Designing a minibinder against a Tissierella DUF2268 domain-containing protein

Target sequence: MLDYVDSVEKLIPIIKSLLTHEYSHACLHSDYPTPDGKSSFISKLQYICFDEGFAHFLSFHENVKKIDWLDNEKLQKKGDAYNILRQAVSSSIDEHSELLMKSNSGAYWDKFGAISGMFAIAGTFAQSDYSYDNVIKIYEDGYKNFLKEIFDK

Starting binder sequence: NRYEEILSMALAFKKMAREAIKNGVKPEDRKEIKKKGRELLDVMDDYLDEEDEEDFDEALKVFEN

Structure prediction before any mutation:
Amino acid sequence: MLDYVDSVEKLIPIIKSLLTHEYSHACLHSDYPTPDGKSSFISKLQYICFDEGFAHFLSFHENVKKIDWLDNEKLQKKGDAYNILRQAVSSSIDEHSELLMKSNSGAYWDKFGAISGMFAIAGTFAQSDYSYDNVIKIYEDGYKNFLKEIFDK
Amino acid sequence: NRYEEILSMALAFKKMAREAIKNGVKPEDRKEIKKKGRELLDVMDDYLDEEDEEDFDEALKVFEN
Repeated sequence: MLDYVDSVEKLIPIIKSLLTHEYSHACLHSDYPTPDGKSSFISKLQYICFDEGFAHFLSFHENVKKIDWLDNEKLQKKGDAYNILRQAVSSSIDEHSELLMKSNSGAYWDKFGAISGMFAIAGTFAQSDYSYDNVIKIYEDGYKNFLKEIFDK
Repeated sequence: NRYEEILSMALAFKKMAREAIKNGVKPEDRKEIKKKGRELLDVMDDYLDEEDEEDFDEALKVFEN
């Protein structure tokens, strides 16, 4: 991806997105170790939503204050992802492995865990007048109540 | 030449960050990733405006404690 462009001007936006995306993962994994294989399905799903939600939200940092996170198109994308996440929370044990994989794989808008996490964070950001103060509070609260954060908003 | 320097630093950052994430991020890894991220921002300084740098710093504070 980085190797496919031929000028600094084309590199800069890619690097801005990369820097914040990967830095988010590194910091978050350091602060909140990944749940082990014995952890519940809900714990693993919450972690994916939290981790990928922050990484996806911050990968738009250049444009995050210019995005209308609450317009009709965004609300429909949010609704679609949240609906799938609700179904996943109520799923049977036979479905859990596939749902964990699909929560962050496939086409961009099909990553229902990542997209749900992103919109929960972006919604808080937009509703607090595009301030990071309440986003920081979500991060400090950690992932273990993040599904409640998603569904209660 | 400037292109090659920035590209090389960006590729090094990406490789180091992804390897640390894959292997389990240690405090040393986080410190090194932060250092290399800062160096990458510094080398791009001429291509960033003051608002960009303020937005970077504000966004990165999410992970400060």

The site is mostly helical. It includes a hydrophobic stretch of the target from Val8 to Leu19, the following residues through Asp31, and patches around Leu58 and Tyr139. The binder has 65 residues and meets this surface with three helices. All structures and binding effects here are computed predictions, and none is an experimental finding. Each candidate makes its substitutions in the working design, the best binder so far.

Candidate 1. Val62Ile enlarges a third-helix residue that rests against target Phe54 and Tyr139. Is this a worse binder than the starting design? Prediction: no, it binds about the same. Isoleucine keeps both partners and adds target Leu58, Tyr132, Val135 and Ile136. The patch seems to have room for another methyl group, but the extra contacts bring no clear benefit. Val62 stays.

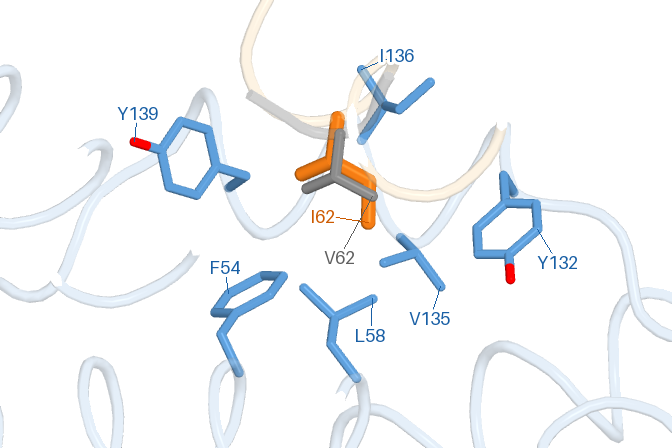
Val62Ile beside target Phe54, Leu58 and Tyr139, with the old side chain gray, the new one orange and target residues blue. These views use one predicted model apiece and draw its polar contacts as dashes; the text follows the consensus of the predictions, so the two can differ.

Candidate 2. Arg30Glu reverses a charge in the second helix, where arginine touches target Cys27 and forms a salt bridge with target Asp31. Does this reduce binding? Prediction: yes, greatly. No reliable bound arrangement emerges, so the new contacts are unknown. Replacing attraction to Asp31 with repulsion is a plausible cause. Arg30 stays.

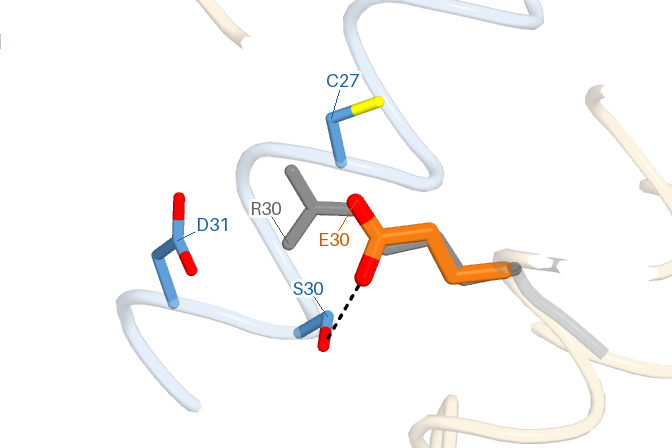
Arg30Glu with target Cys27, Ser30 and Asp31.

Candidate 3. Tyr47His changes a second-helix ring lying against target Val8 and Ile12. Where does it land relative to the working design? Prediction: below it. Histidine reaches the same two residues, but its smaller, more polar ring probably covers them less well. Tyr47 stays.

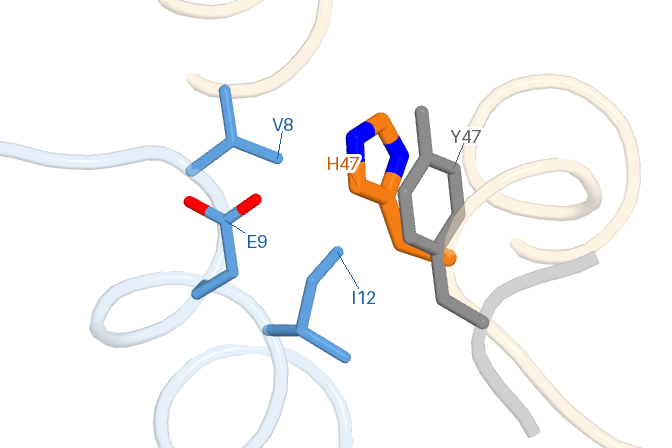
Tyr47His near target Val8, Glu9 and Ile12.

Candidate 4. Tyr3Glu replaces a first-helix residue that hydrogen-bonds to the backbone of target Val5 and touches target Asp6, Ser7, Val8 and Leu11. Does this affect binding? Prediction: it seems to, as binding weakens. Glutamate retains only Ser7 and Val8. Losing the hydrogen bond and the ring's broad surface likely accounts for this. Tyr3 stays.

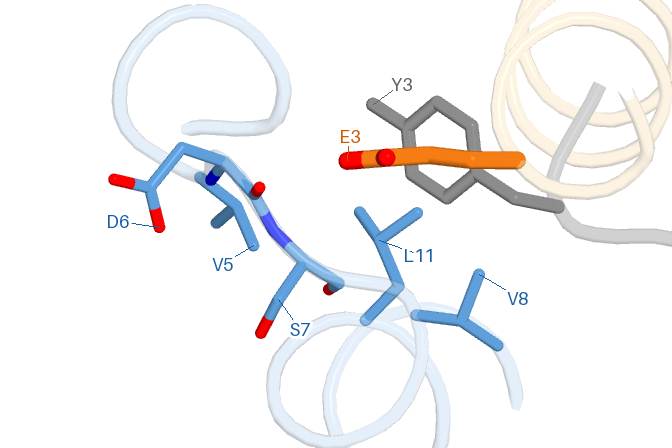
Tyr3Glu beside target residues Val5 to Val8 and Leu11.

Candidate 5. Asp55Phe puts an aromatic ring in the third helix, where aspartate forms a salt bridge with target Lys65. Is this a worse binder than the working design? Prediction: no, it binds better. Phenylalanine settles against target Thr20, Leu58, His61, Glu62 and Val64. Burying this much surface apparently outweighs the lost charge pair. The working design now carries Phe55.

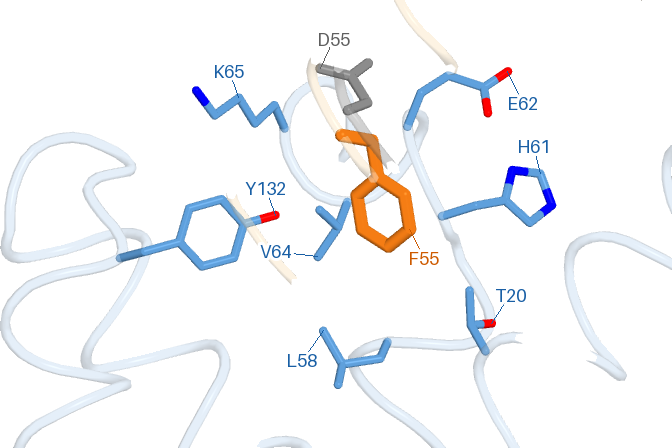
Asp55Phe among target Thr20, Leu58, His61, Val64 and Lys65.

Candidate 6. Tyr3Ala and Ile21Val shorten two first-helix residues. Tyr3 holds the target's Val5 backbone and the surface through Leu11, while Ile21 touches target His25, Ala26 and His29. Does the pair reduce binding? Prediction: yes, sharply. Alanine touches only target Ser7, whereas valine keeps all three partners. That points toward position 3, though neither substitution is tested alone. Both are dropped.

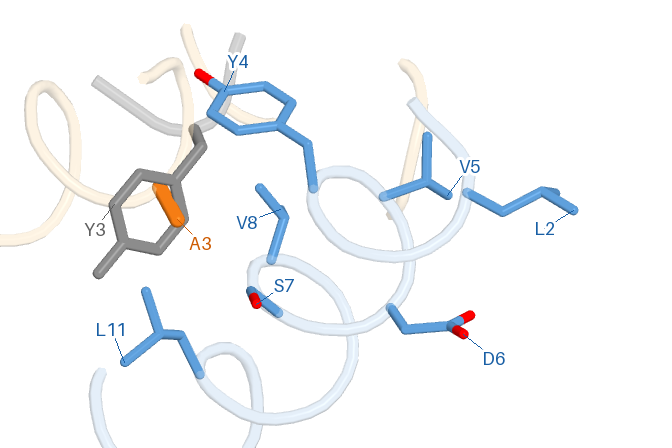
Tyr3Ala with target Val5, Ser7, Val8 and Leu11.

Candidate 7. Leu41Phe enlarges a second-helix residue touching target Leu19. Where does it land relative to the working design? Prediction: below it. The ring still touches only Leu19, and binder Phe56 loses target Thr20. The added bulk may disturb neighboring packing, although the contacts do not settle the cause. Leu41 stays.

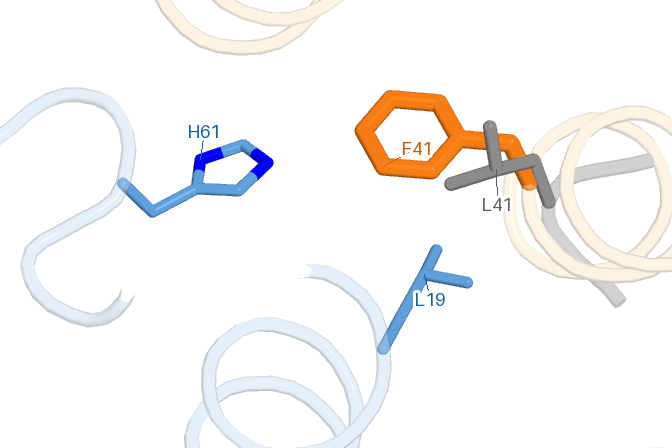
Leu41Phe near target Leu19 and His61.

Candidate 8. Glu54Ala trims a third-helix residue that only grazes target Lys65. Does this affect binding? Prediction: it does not appear to. Alanine makes no lasting contact with the target, and the glutamate presumably contributes little in this design. Glu54 stays.

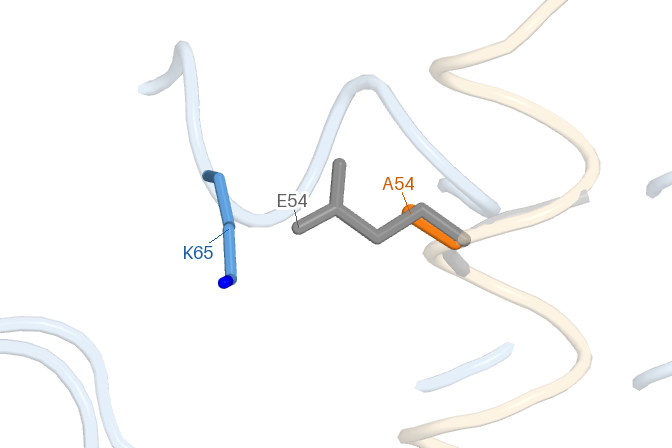
Glu54Ala and target Lys65.

Candidate 9. Ile6Ala shrinks a first-helix residue resting on target Leu11. Is this a worse binder than the working design? Prediction: yes, much worse. Alanine just brushes target Ile15, binder Tyr3 loses its hydrogen bond to target Val5, and binder Leu7 loses Leu11. Isoleucine seems to help seat this whole end of the helix. Ile6 stays.

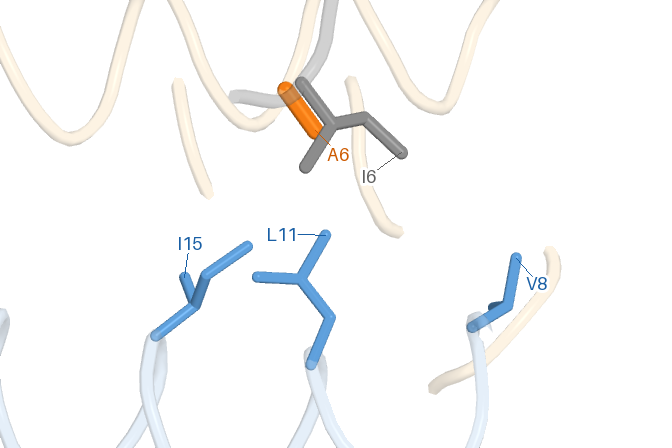
Ile6Ala beside target Val8, Leu11 and Ile15.

Candidate 10. Tyr3Glu returns, paired with Glu54Lys. Tyr3 lies along the target from Val5 to Leu11, and Glu54 is in marginal contact with target Lys65. Does the pair reduce binding? Prediction: yes, by a wide margin. Glu3 hydrogen-bonds to target Ser7 and touches Val8 but gives up the Val5 bond, while Lys54 finds no stable partner. Tyr3Glu alone is unfavorable in candidate 4. A positive charge near Lys65 might add to the cost, but its share is unknown. Both are dropped.

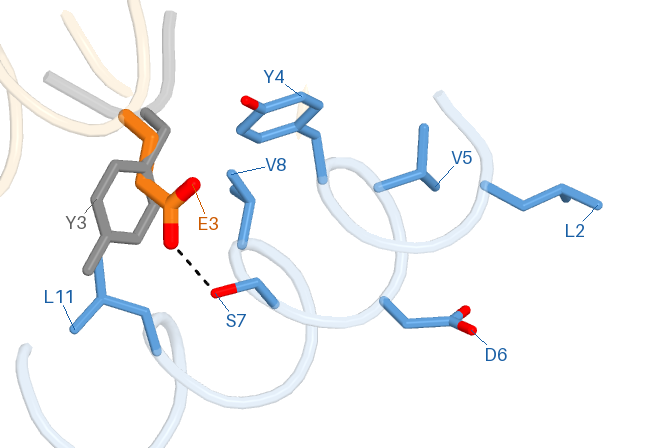
Tyr3Glu with target Val5, Asp6, Ser7, Val8 and Leu11.

Candidate 11. Glu58Gln and Val62Ile both alter the third helix. Glu58 forms a salt bridge with target Lys65 and touches target Tyr132, while Val62 meets target Phe54, Ile136 and Tyr139. Where does the pair land relative to the working design? Prediction: above it. Gln58 keeps Tyr132, binder Glu54 takes over the Lys65 salt bridge, and Ile62 meets target Leu58, Val135 and Tyr139. A neutral amide and a larger hydrophobic side chain may suit this surface together. Val62Ile alone is neutral in candidate 1, but that design lacks Phe55 and Glu58Gln is never isolated, so the credit cannot be divided. Both join the working design.

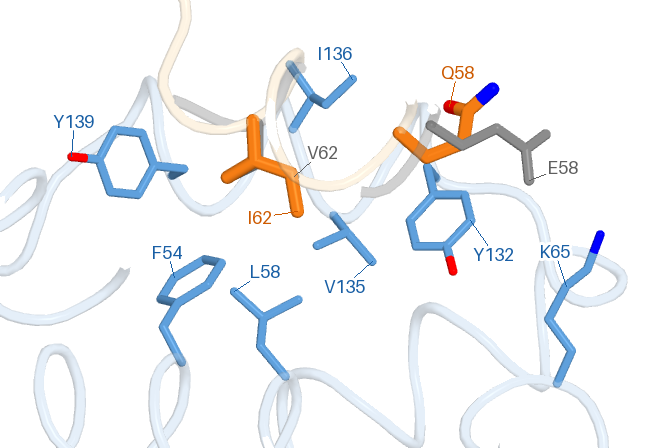
Glu58Gln and Val62Ile near target Leu58, Lys65, Tyr132, Val135 and Tyr139.

Candidate 12. Tyr3Leu puts an aliphatic side chain where tyrosine bonds to the target's Val5 backbone and touches Val5, Ser7, Val8 and Leu11. Does this affect binding? Prediction: it seems to, with weaker binding. Leucine keeps the last three partners but cannot form the hydrogen bond. Every replacement at this position loses that bond, suggesting that hydrophobic surface alone is not enough. Tyr3 stays.

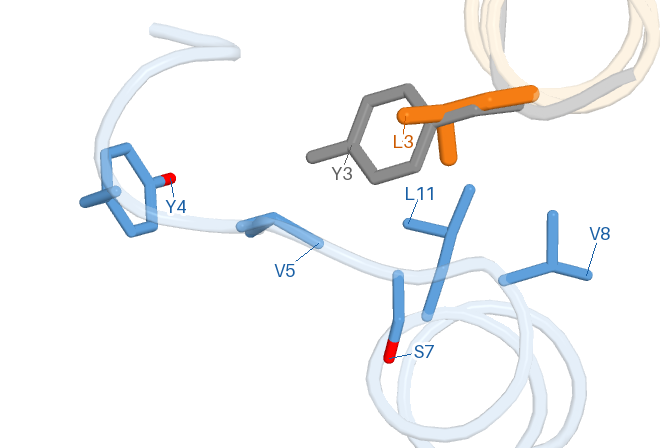
Tyr3Leu beside target Val5, Ser7, Val8 and Leu11.

Candidate 13. Leu40Tyr introduces a large ring in the second helix, where leucine lies against target Ile15 and Leu19. Is this a worse binder than the working design? Prediction: yes, far worse. Tyrosine holds no consistent target contact, and binder Leu11, Arg30 and Phe56 each lose a partner. The ring probably cannot fit the leucine's space, shifting the binder. Leu40 stays.

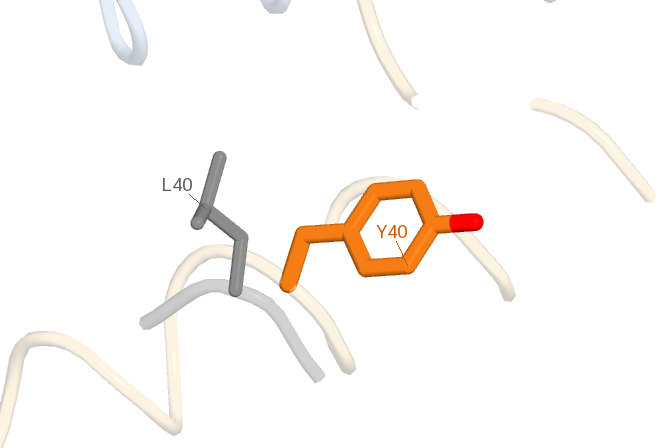
Leu40Tyr, with the old binder overlaid on the new pose and no target residue near enough to draw.

Candidate 14. Ile62Pro places proline in the third helix, where isoleucine touches target Leu58, Val135 and Tyr139. Does this reduce binding? Prediction: yes, severely. Proline keeps Tyr139 and reaches target Ile136 but loses the other two. It also lacks the backbone hydrogen that helices use for bonding, so local distortion is likely. Ile62 stays.

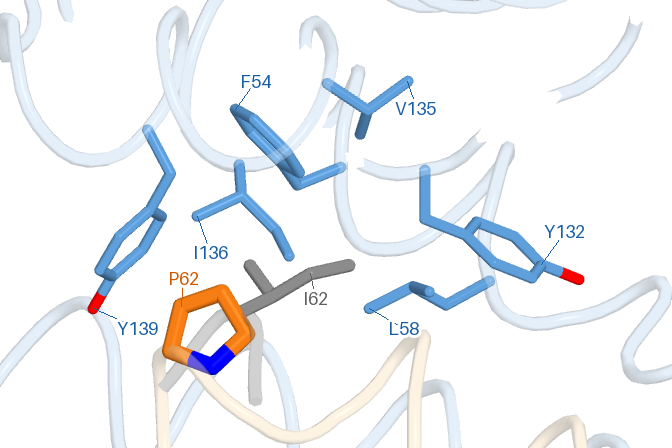
Ile62Pro among target Leu58, Val135, Ile136 and Tyr139.

Candidate 15. Ala59Val enlarges a third-helix residue that scarcely reaches target Leu58. Where does it land relative to the working design? Prediction: above it. Valine meets target Tyr23, plausibly filling a small gap beside the ring. Elsewhere, binder Arg30 gains a hydrogen bond to target Ser30, and binder Glu54 loses its salt bridge. Val59 joins the working design.

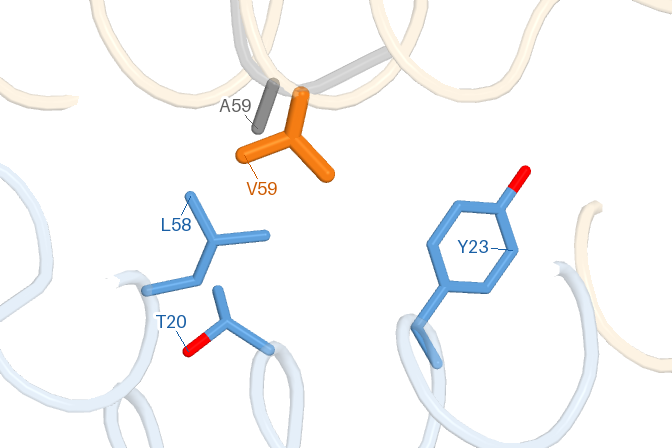
Ala59Val near target Thr20, Tyr23 and Leu58.

Candidate 16. Met44Trp replaces a flexible second-helix side chain lying on target Ile12 and Ile15. Does this affect binding? Prediction: it seems to, as binding weakens greatly. Tryptophan keeps both partners and adds target Leu19, but binder Tyr3 loses its Val5 hydrogen bond and its contact with target Ser7. The rigid ring probably pushes the binder out of position. Met44 stays.

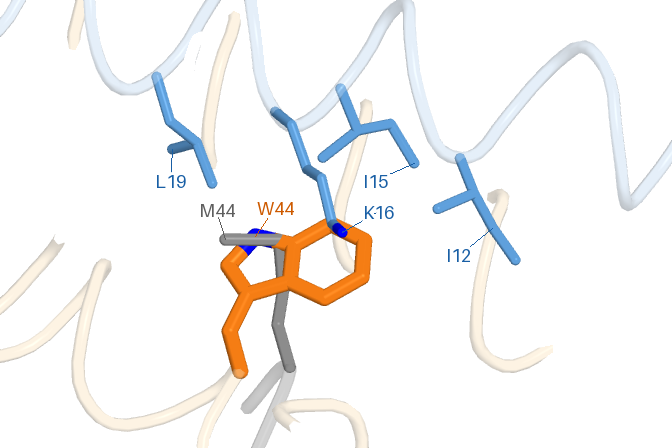
Met44Trp with target Ile12, Ile15, Lys16 and Leu19, the old binder overlaid on the new pose.

Candidate 17. Leu7Ile reshapes a first-helix residue that only skims target Leu11. Is this a worse binder than the working design? Prediction: no, it binds about the same. Isoleucine touches target Leu2 and Leu11, so this spot appears to accept either shape. Leu7 stays.

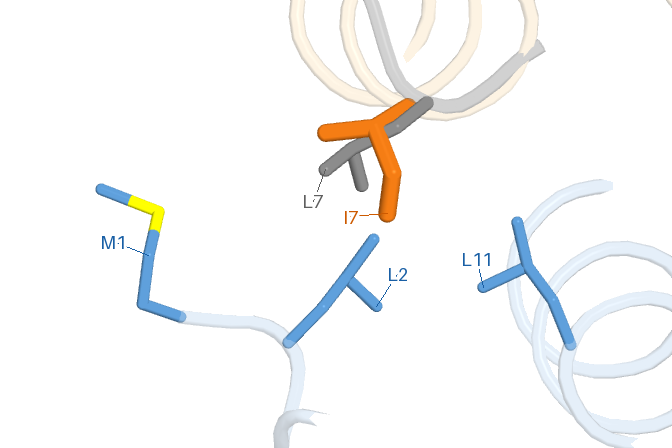
Leu7Ile beside target Met1, Leu2 and Leu11.

The best design overall is candidate 15, carrying Asp55Phe, Glu58Gln, Ala59Val and Val62Ile. It is predicted to bind far better than the starting design, with a confidently modelled interface.

Final binder sequence: NRYEEILSMALAFKKMAREAIKNGVKPEDRKEIKKKGRELLDVMDDYLDEEDEEFFDQVLKIFEN

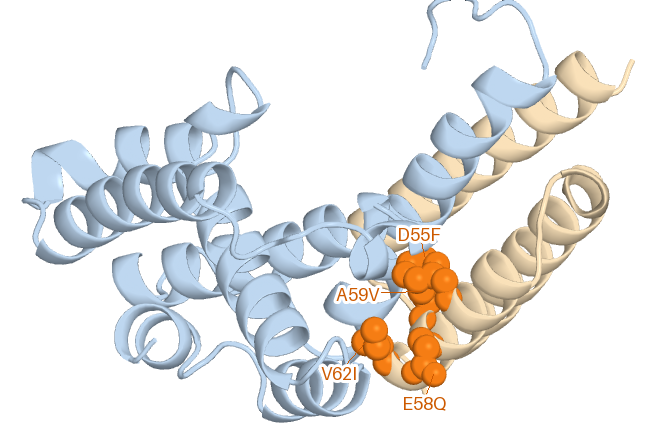
The final complex, with the target pale blue, the binder pale orange and the substituted side chains as orange spheres.

For the binder's first two helices, the predictions favor tyrosine at 3, bonded to the target's Val5 backbone, and isoleucine at 6 against target Leu11. They favor arginine at 30, opposite target Asp31. The target's hydrophobic stretch from Val8 to Leu19 suits leucines at 40 and 41, methionine at 44 and tyrosine at 47.

In the third helix, they favor fuller hydrophobic packing: phenylalanine at 55 against target Leu58 and His61, valine at 59 against target Tyr23, and isoleucine at 62 by target Tyr139, paired with glutamine at 58. Binder Phe13, Ile21 and Phe63 also make broad contacts, but their individual importance is untested. Isoleucine at 7 and alanine at 54 appear tolerated.

The predictions argue against replacing Tyr3, shrinking Ile6, or putting an acid at 30, histidine at 47, proline at 62 or aromatic rings at 40, 41 and 44. Added bulk is favored where it seems to fill open space while leaving the binder's existing anchors in place.